Client: The target is the mRNA-degrading endonuclease RelE from Cohnella: MYSVRFSSKRVEKEVKCLEKKDRVIAEAVFEELMKEPRPAKYQYEQLLCNSVVKKLKAGRVRIFYMINENLKEIVVGRVCYRTSNTYQCEPSSWFRGVVA

My starting minibinder has 63 residues: QLDDFEGIEGMTADEVYELANKLGGLRNYRKFERRLRKQAKTPKAKKLAKKILKIIRKIILAL

Structure prediction before any mutation:
């Protein structure tokens, strides 16, 4: 069974800023990732620009995470809604301080 | 439709392929390119945009 943690308090705030129904969805995703880091329940893929980052889609919610197999740990680096055509920041900044 | 895409830093390979298919041709590609270049203000953002645009163009030309 894997543990789930946030890369920083920013991610905690991102989850809390979701609408209540979507926050429930995100928490259900975190519980599923503890059981299976590569879940069949959700569409997930690695990022083109950073192959160690997985992007998971659950309704309107997008969850970006890394898997540490040695520590059996899931690190969630970003939680947001779909839709943005604006460059924001590189995925590496979402996981600053996290060893790959 | 084109406004539904996530930011380029968070795209998967499948999403880039899907975007290229939705663009479908060089006319729409150039519209997308103009929008993306307008939004990509930093040197790092411009470099990433260039990489993604090159991939999209290659897919479109192969259709």
């Amino acid at each position: 069974m894997y543990s789930v943690r946030f890369s920083s308090k920013r991610v905690e705030k991102e989850v809390k800023c979701l609408e209540k129904k979507d926050r429930v969805i995100a928490e259900a995703v975190f519980e599923e990732l503890m059981k299976e880091p590569r879940p069949a329940k959700y569409q997930y893929e690695q990022l083109l620009c950073n192959s160690v980052v997985k992007k998971l889609k659950a309704g309107r919610v997008r969850i970006f995470y890394m898997i540490n197999e040695n520590l059996k740990e899931i690190v969630v680096g970003r939680v947001c809604y779909r839709t943005s055509n604006t460059y924001q920041c590189e995925p590496s900044s979402w996981f600053r301080g996290v060893v790959a | 439709q084109l406004d539904d895409f996530e930011g380029i830093e968070g795209m998967t390979a499948d999403e880039v392929y899907e975007l290229a298919n939705k663009l479908g041709g060089l006319r729409n590609y150039r519209k997308f390119e103009r929008r993306l270049r307008k939004q990509a203000k930093t040197p790092k953002a411009k470099k990433l945009a260039k990489k993604i645009l090159k991939i999209i163009r290659k897919i479109i030309l192969a259709l």

What is the site like?

Consultant: Target strands present Glu45, Lys55, Lys57 and Phe64, beside loops carrying Leu47 to Cys49 and Arg82 to Glu90, and a helix with Pro91 and Trp94. The binder meets it mainly through its N-terminal loop and first helix. All structures and outcomes here are computed predictions, not measurements.

Client: Every edit is to the binder, and the baseline is the best design so far. The first trial is Ala13→Lys in helix 1, where alanine grazes target Leu48.

Consultant: The modelled interface is essentially unchanged, so alanine stays. Lysine only brushes target Glu45, Gln46 and Leu48, with no salt bridge to reward its charge.

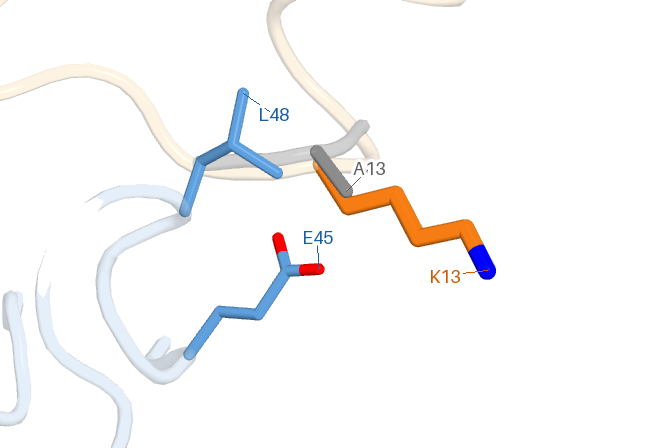
Ala13→Lys near target Glu45 and Leu48, with the old side chain gray, the new one orange and target residues blue. Each close-up shows one of several predicted models, with close polar atoms joined by dashes; the text follows the consensus of the predictions, so the two can differ.

Client: What about Phe5→Glu? This loop phenylalanine lightly touches target Ser84 and Asn85.

Consultant: The design fares about the same, and the baseline stands. The pose shifts, and glutamate skims target Thr83, Asn85, Thr86 and Tyr87. Neither side chain seems to anchor anything here.

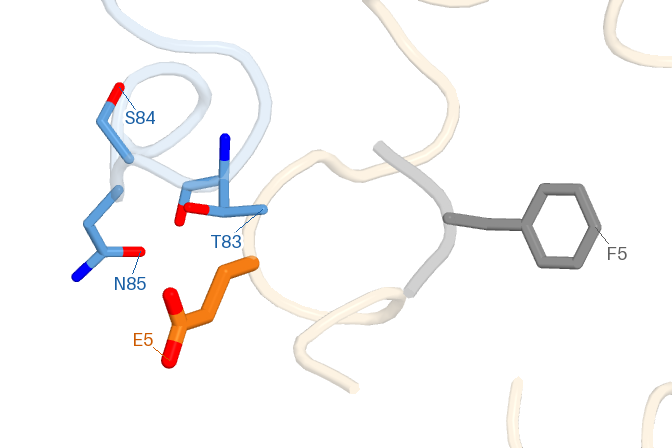
Phe5→Glu by target Thr83, Ser84 and Asn85, with the old binder laid onto the new pose.

Client: And Thr12→Ser? The loop threonine hydrogen-bonds to target Glu45 and nestles against Glu45, Leu47 and Lys55.

Consultant: The modelled interface deteriorates, and no reliable placement emerges. Serine keeps the hydroxyl but lacks the methyl, which probably supplies packing and orients the hydrogen bond. Threonine stays.

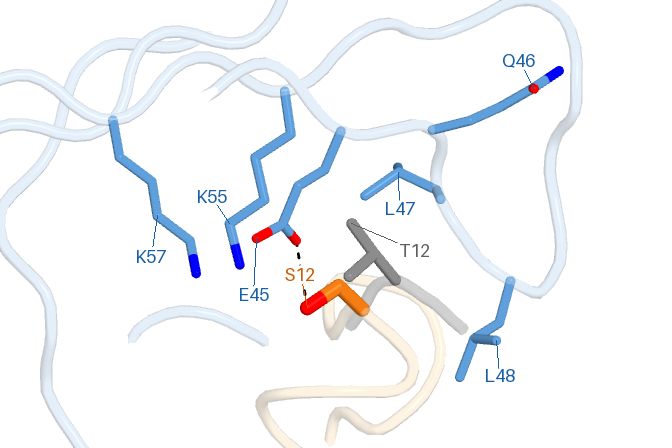
Thr12→Ser among target Glu45, Leu47 and Lys55.

Client: Next is Ala45→Leu in helix 3, where alanine rests against target Tyr87.

Consultant: This makes the modelled interface deteriorate, leaving the binder's position uncertain. Leucine may be too bulky for so close an approach to the ring, and it is dropped.

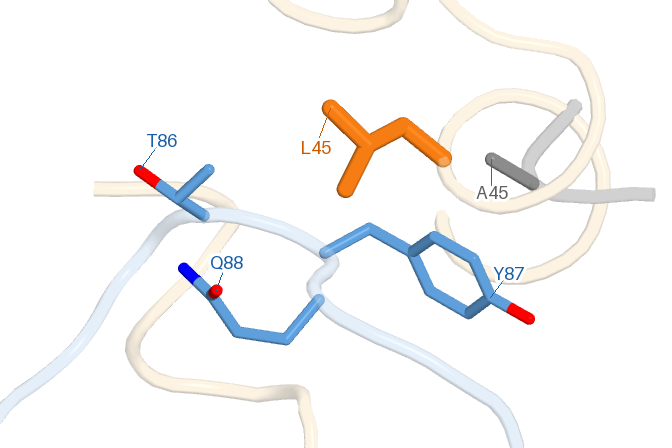
Ala45→Leu near target Tyr87, overlaid on the baseline pose.

Client: How does Asp3→Gln fare? This loop aspartate just reaches target Thr83.

Consultant: The modelled interface deteriorates, with no dependable pose, so aspartate stays. Glutamine is longer and uncharged, and either difference could matter.

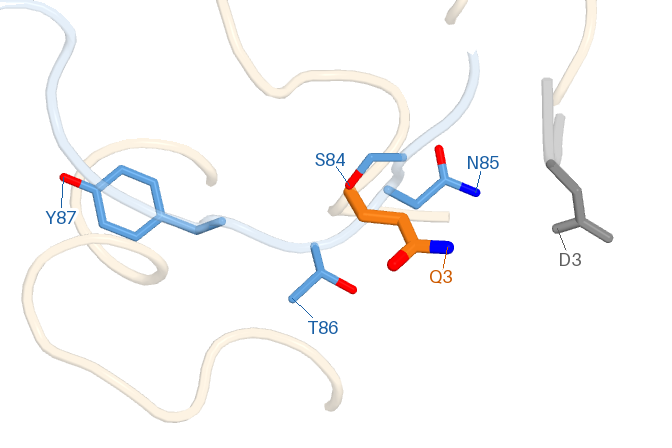
Asp3→Gln beside target Ser84 to Tyr87, overlaid on the baseline pose.

Client: And Asp3→Glu, at that same light contact with target Thr83?

Consultant: Again the modelled interface deteriorates, the placement is uncertain and the edit is discarded. Keeping the charge is not enough. Aspartate's shortness may suit the loop's shape, though its faint contact explains little.

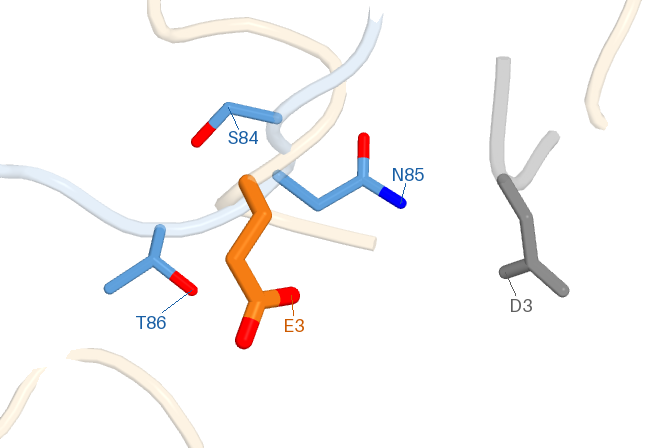
Asp3→Glu beside target Ser84 to Thr86, overlaid on the baseline pose.

Client: What of Thr12→Ile, replacing the threonine held among target Glu45, Leu47 and Lys55?

Consultant: The modelled interface deteriorates and the pose becomes doubtful. Isoleucine is branched like threonine but cannot donate a side-chain hydrogen bond. Together with serine, it suggests this spot needs both hydroxyl and methyl, so threonine remains.

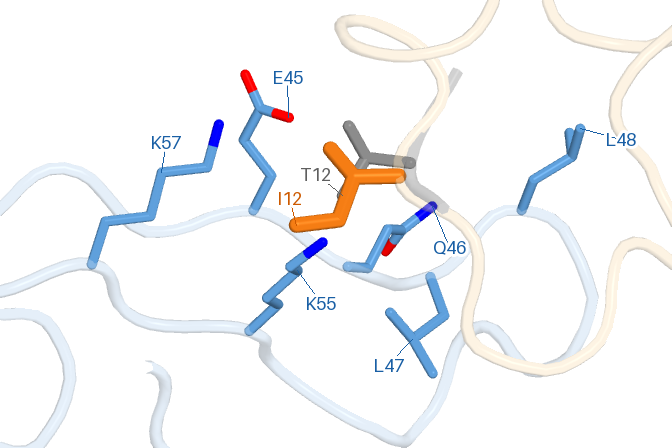
Thr12→Ile among target Glu45, Leu47 and Lys55, overlaid on the baseline pose.

Client: Now Ile55→Met in helix 3, where isoleucine grazes target Leu48.

Consultant: The modelled interface improves, and this becomes the baseline. Methionine settles against target Leu48, and the backbone of binder Ala13 gains a hydrogen bond to target Glu45. The longer, flexible chain probably reaches a hydrophobic partner that isoleucine can only skim.

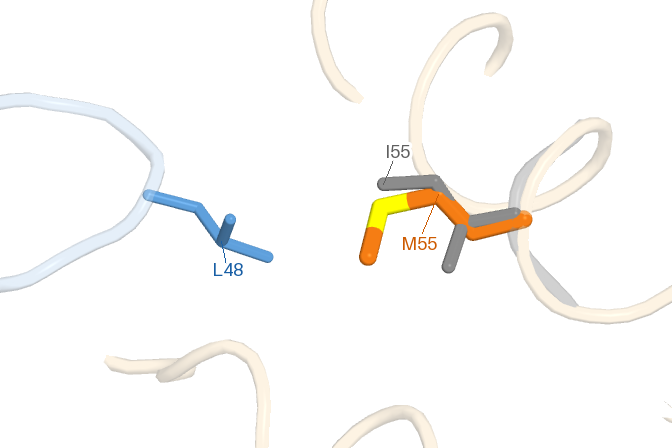
Ile55→Met by target Leu48, with the old binder laid onto the new pose.

Client: What about the binder's own Leu48→Met? That helix 3 leucine lies against target Cys49.

Consultant: Here the modelled interface deteriorates, and no trustworthy pose remains. Both residues are hydrophobic, so leucine's branched shape probably matters. It stays.

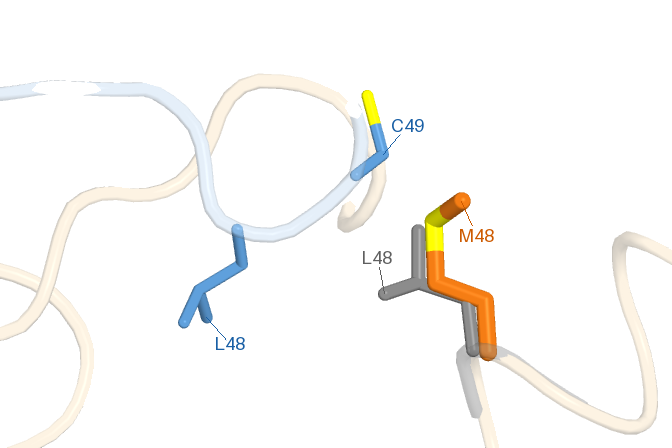
Binder Leu48→Met near target Leu48 and Cys49, overlaid on the baseline pose.

Client: And Glu9→Tyr? In the baseline, this loop glutamate leans on target Pro91.

Consultant: With tyrosine the modelled interface improves, and the edit is carried forward. The ring spreads across target Cys49, Tyr87, Cys89, Glu90 and Pro91, while binder Glu15 gains packing against target Lys55. A broad aromatic face likely suits this largely nonpolar patch better than a carboxylate.

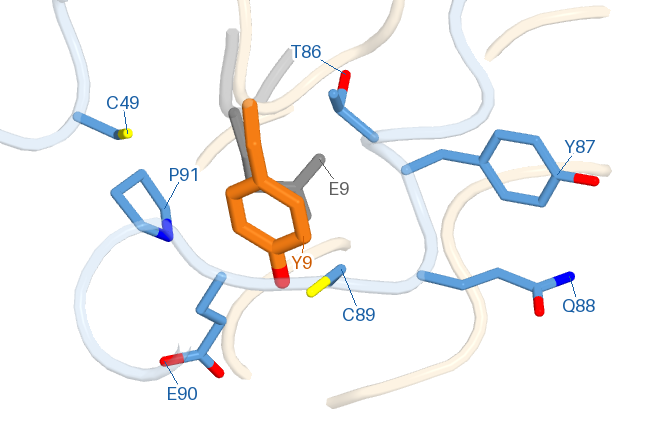
Glu9→Tyr against target Cys49 and Thr86 to Pro91.

Client: What does Ala13→Lys do now that the alanine's backbone hydrogen-bonds to target Glu45?

Consultant: The modelled interface holds level, and alanine stays. Lysine makes the same backbone bond, which presumably depends little on the side chain.

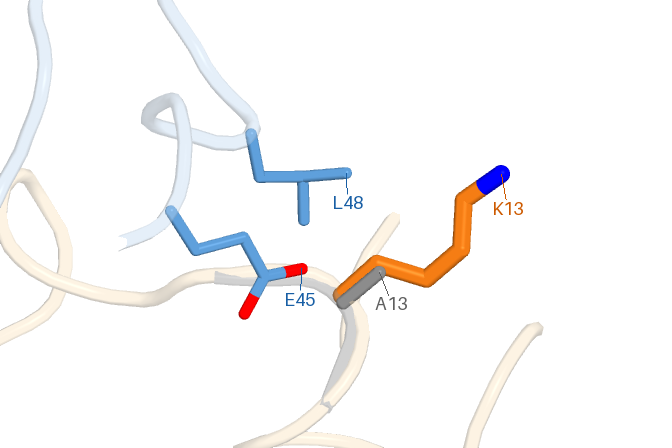
Ala13→Lys near target Glu45 and Leu48.

Client: Next is Glu15→Trp in helix 1. The glutamate lies along target Lys55 and Lys57 and forms salt bridges with both.

Consultant: The modelled interface deteriorates sharply, with no credible placement. Tryptophan removes the charge that complements those lysines and adds a bulky ring, and both may hurt. Glutamate is kept.

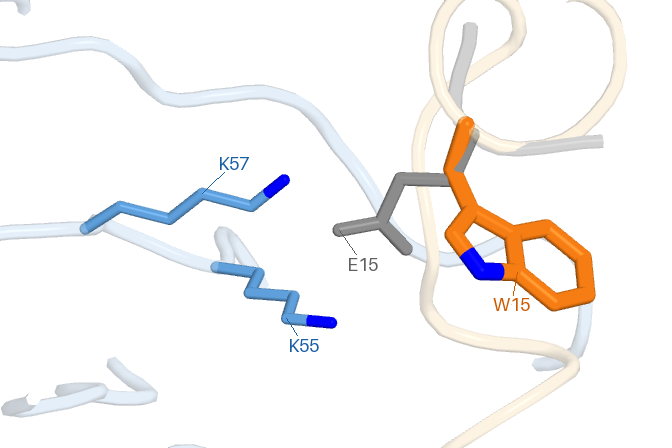
Glu15→Trp by target Lys55 and Lys57, overlaid on the baseline pose.

Client: What about Gly10→Ile? This loop glycine makes a backbone hydrogen bond to target Lys55.

Consultant: The modelled interface improves greatly, giving a new baseline. Isoleucine preserves the bond and adds packing against target Phe64 and Trp94. It seems to fill a hydrophobic hollow that glycine leaves empty, and may also stiffen the loop.

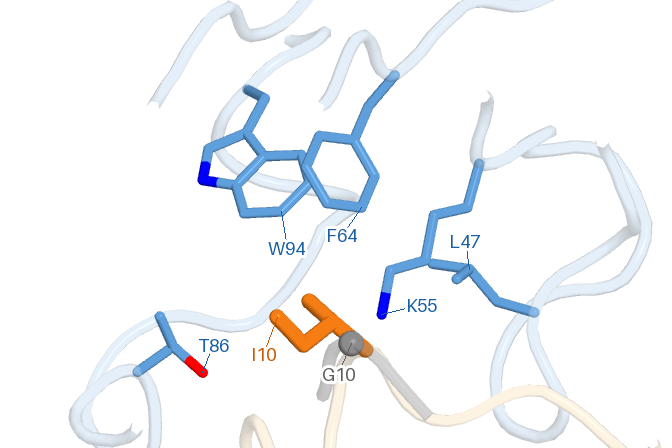
Gly10→Ile among target Leu47, Lys55, Phe64 and Trp94.

Client: And Lys51→Gly in helix 3, where lysine only brushes target Leu48?

Consultant: The modelled interface deteriorates badly, so lysine stays. Glycine has no lasting contact with the target, but so faint a loss hardly explains the result. Glycine's flexibility may weaken the helix carrying binder Leu48 and Met55.

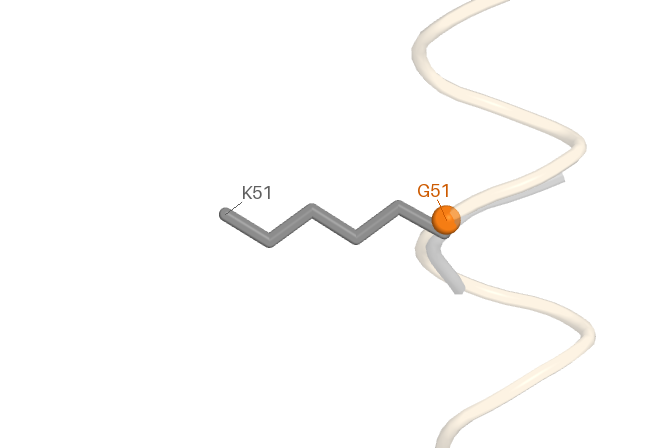
Lys51→Gly, with the old binder laid onto the new pose and no target residue near enough to draw.

Client: How about Lys54→Arg? That helix 3 lysine has no persistent target contact.

Consultant: Little changes in the modelled interface, and the baseline stands. Arginine finds no regular partner either, as might be expected when one positive residue replaces another away from the site.

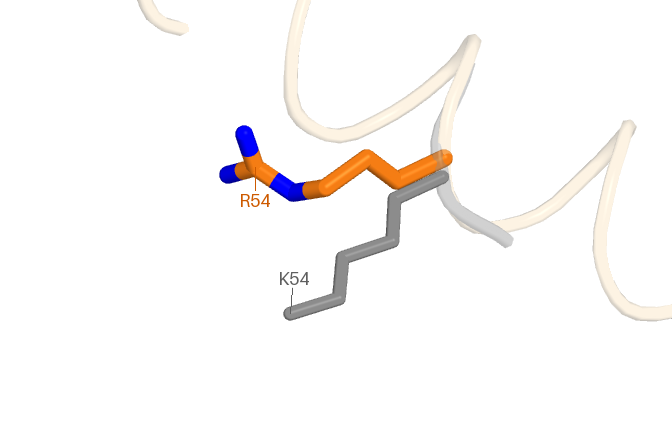
Lys54→Arg, with no target residue near enough to draw.

Client: What happens with Gly7→His, where the loop glycine skims target Thr86?

Consultant: The modelled interface deteriorates, and glycine is retained. Histidine hydrogen-bonds to the backbone of target Thr86 and Tyr87 and leans on Tyr87. However, binder Asp3 loses a backbone hydrogen bond to target Arg82 that the baseline has by now. Fitting a side chain here may distort the loop, costing more than the new contacts repay.

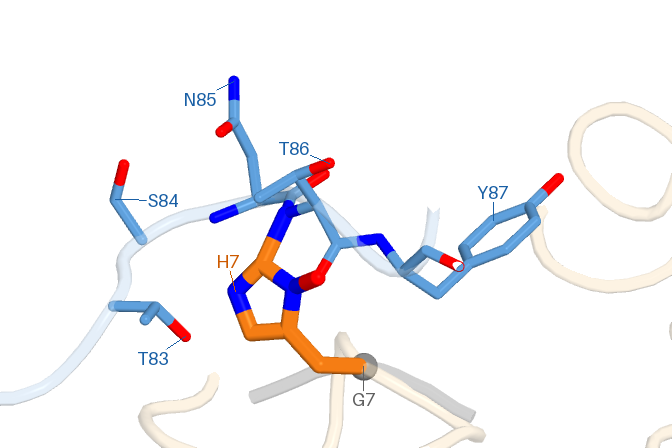
Gly7→His beside target Thr83 to Tyr87.

Client: And Ile10→Glu? The isoleucine sits against target Phe64 and Trp94, with its backbone bonded to Lys55.

Consultant: The modelled interface deteriorates steeply, so isoleucine stays. Glutamate keeps those contacts, adding a salt bridge to target Arg78 and a hydrogen bond to Thr83. But binder Ile8 and Tyr9 come off target Tyr87, and the backbone bond to target Arg82 passes from binder Asp3 to Asp4. Burying a charge beside aromatic rings is probably costly, and the loop appears to rearrange around it.

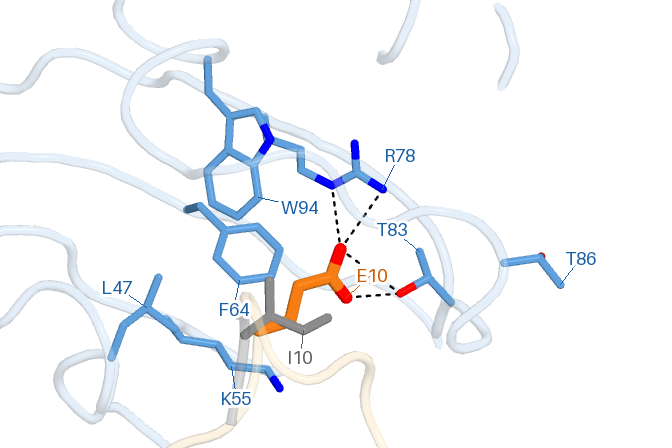
Ile10→Glu among target Lys55, Phe64, Arg78, Thr83 and Trp94.

Client: What about Phe5→Tyr? In this baseline, the phenylalanine rests on target Tyr87.

Consultant: The modelled interface deteriorates severely, no convincing pose is found, and phenylalanine stays. The added hydroxyl may not fit where the ring now sits. Glutamate is tolerated in the earlier trial, when this position is only loosely engaged, so any such restriction probably depends on the surrounding design.

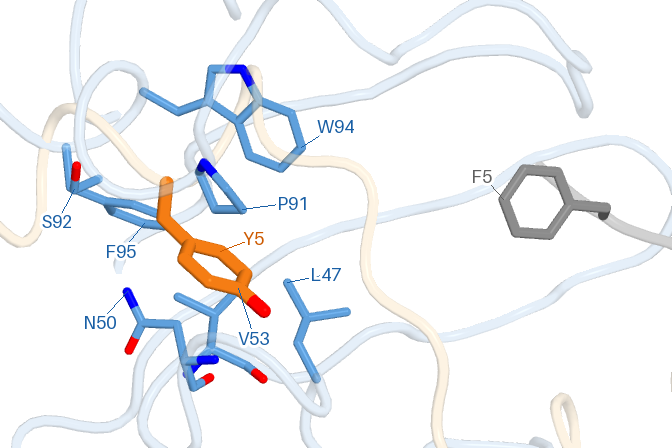
Phe5→Tyr with target Leu47, Pro91, Trp94 and Phe95, overlaid on the baseline pose.

Client: Which design is best overall?

Consultant: The one carrying Glu9→Tyr + Gly10→Ile + Ile55→Met. Its modelled interface improves greatly over the start and is predicted with confidence. Its sequence is: QLDDFEGIYIMTADEVYELANKLGGLRNYRKFERRLRKQAKTPKAKKLAKKILKMIRKIILAL

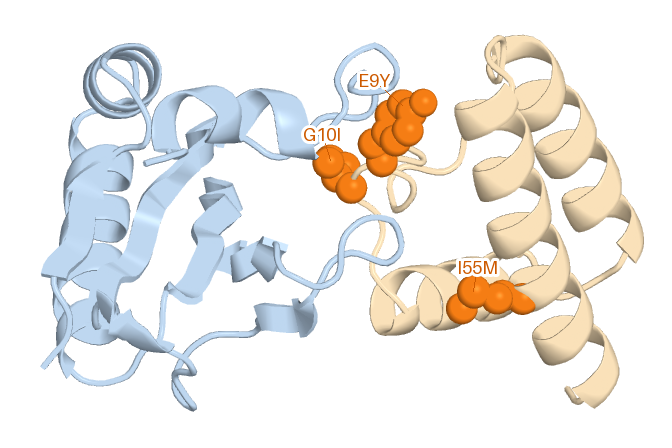
The final complex, with the target pale blue, the binder pale orange and side chains that differ from the start as orange spheres.

Client: So what does this target want from a binder?

Consultant: The predictions favor a loop that combines backbone hydrogen bonds with well-fitted hydrophobic side chains. Binder position 10 wants a nonpolar residue like isoleucine against target Phe64 and Trp94, and position 9 an aromatic like tyrosine over target Cys49, Tyr87 and Pro91. The backbones of binder residues 10, 11 and 13 bond to target Lys55, Leu48 and Glu45, respectively.

On the polar side, they favor binder Thr12 for its hydroxyl and packing at target Glu45, and an acidic Glu15 facing target Lys55 and Lys57. Binder Glu6 adds salt bridges to target Lys55 and Arg62, though no trial tests it. In helix 3, leucine at 48 suits target Cys49, and methionine at 55 suits target Leu48.

They argue against charge at binder position 10, tryptophan at 15, added bulk at Gly7 or Ala45, and glycine at 51. Even modest swaps at Asp3, Thr12, Leu48 and, in the final setting, Phe5 are disfavored, while positions 13 and 54 are indifferent to the edits tried. Extra polar contacts are not predicted to help when they come at the expense of the loop's existing fit.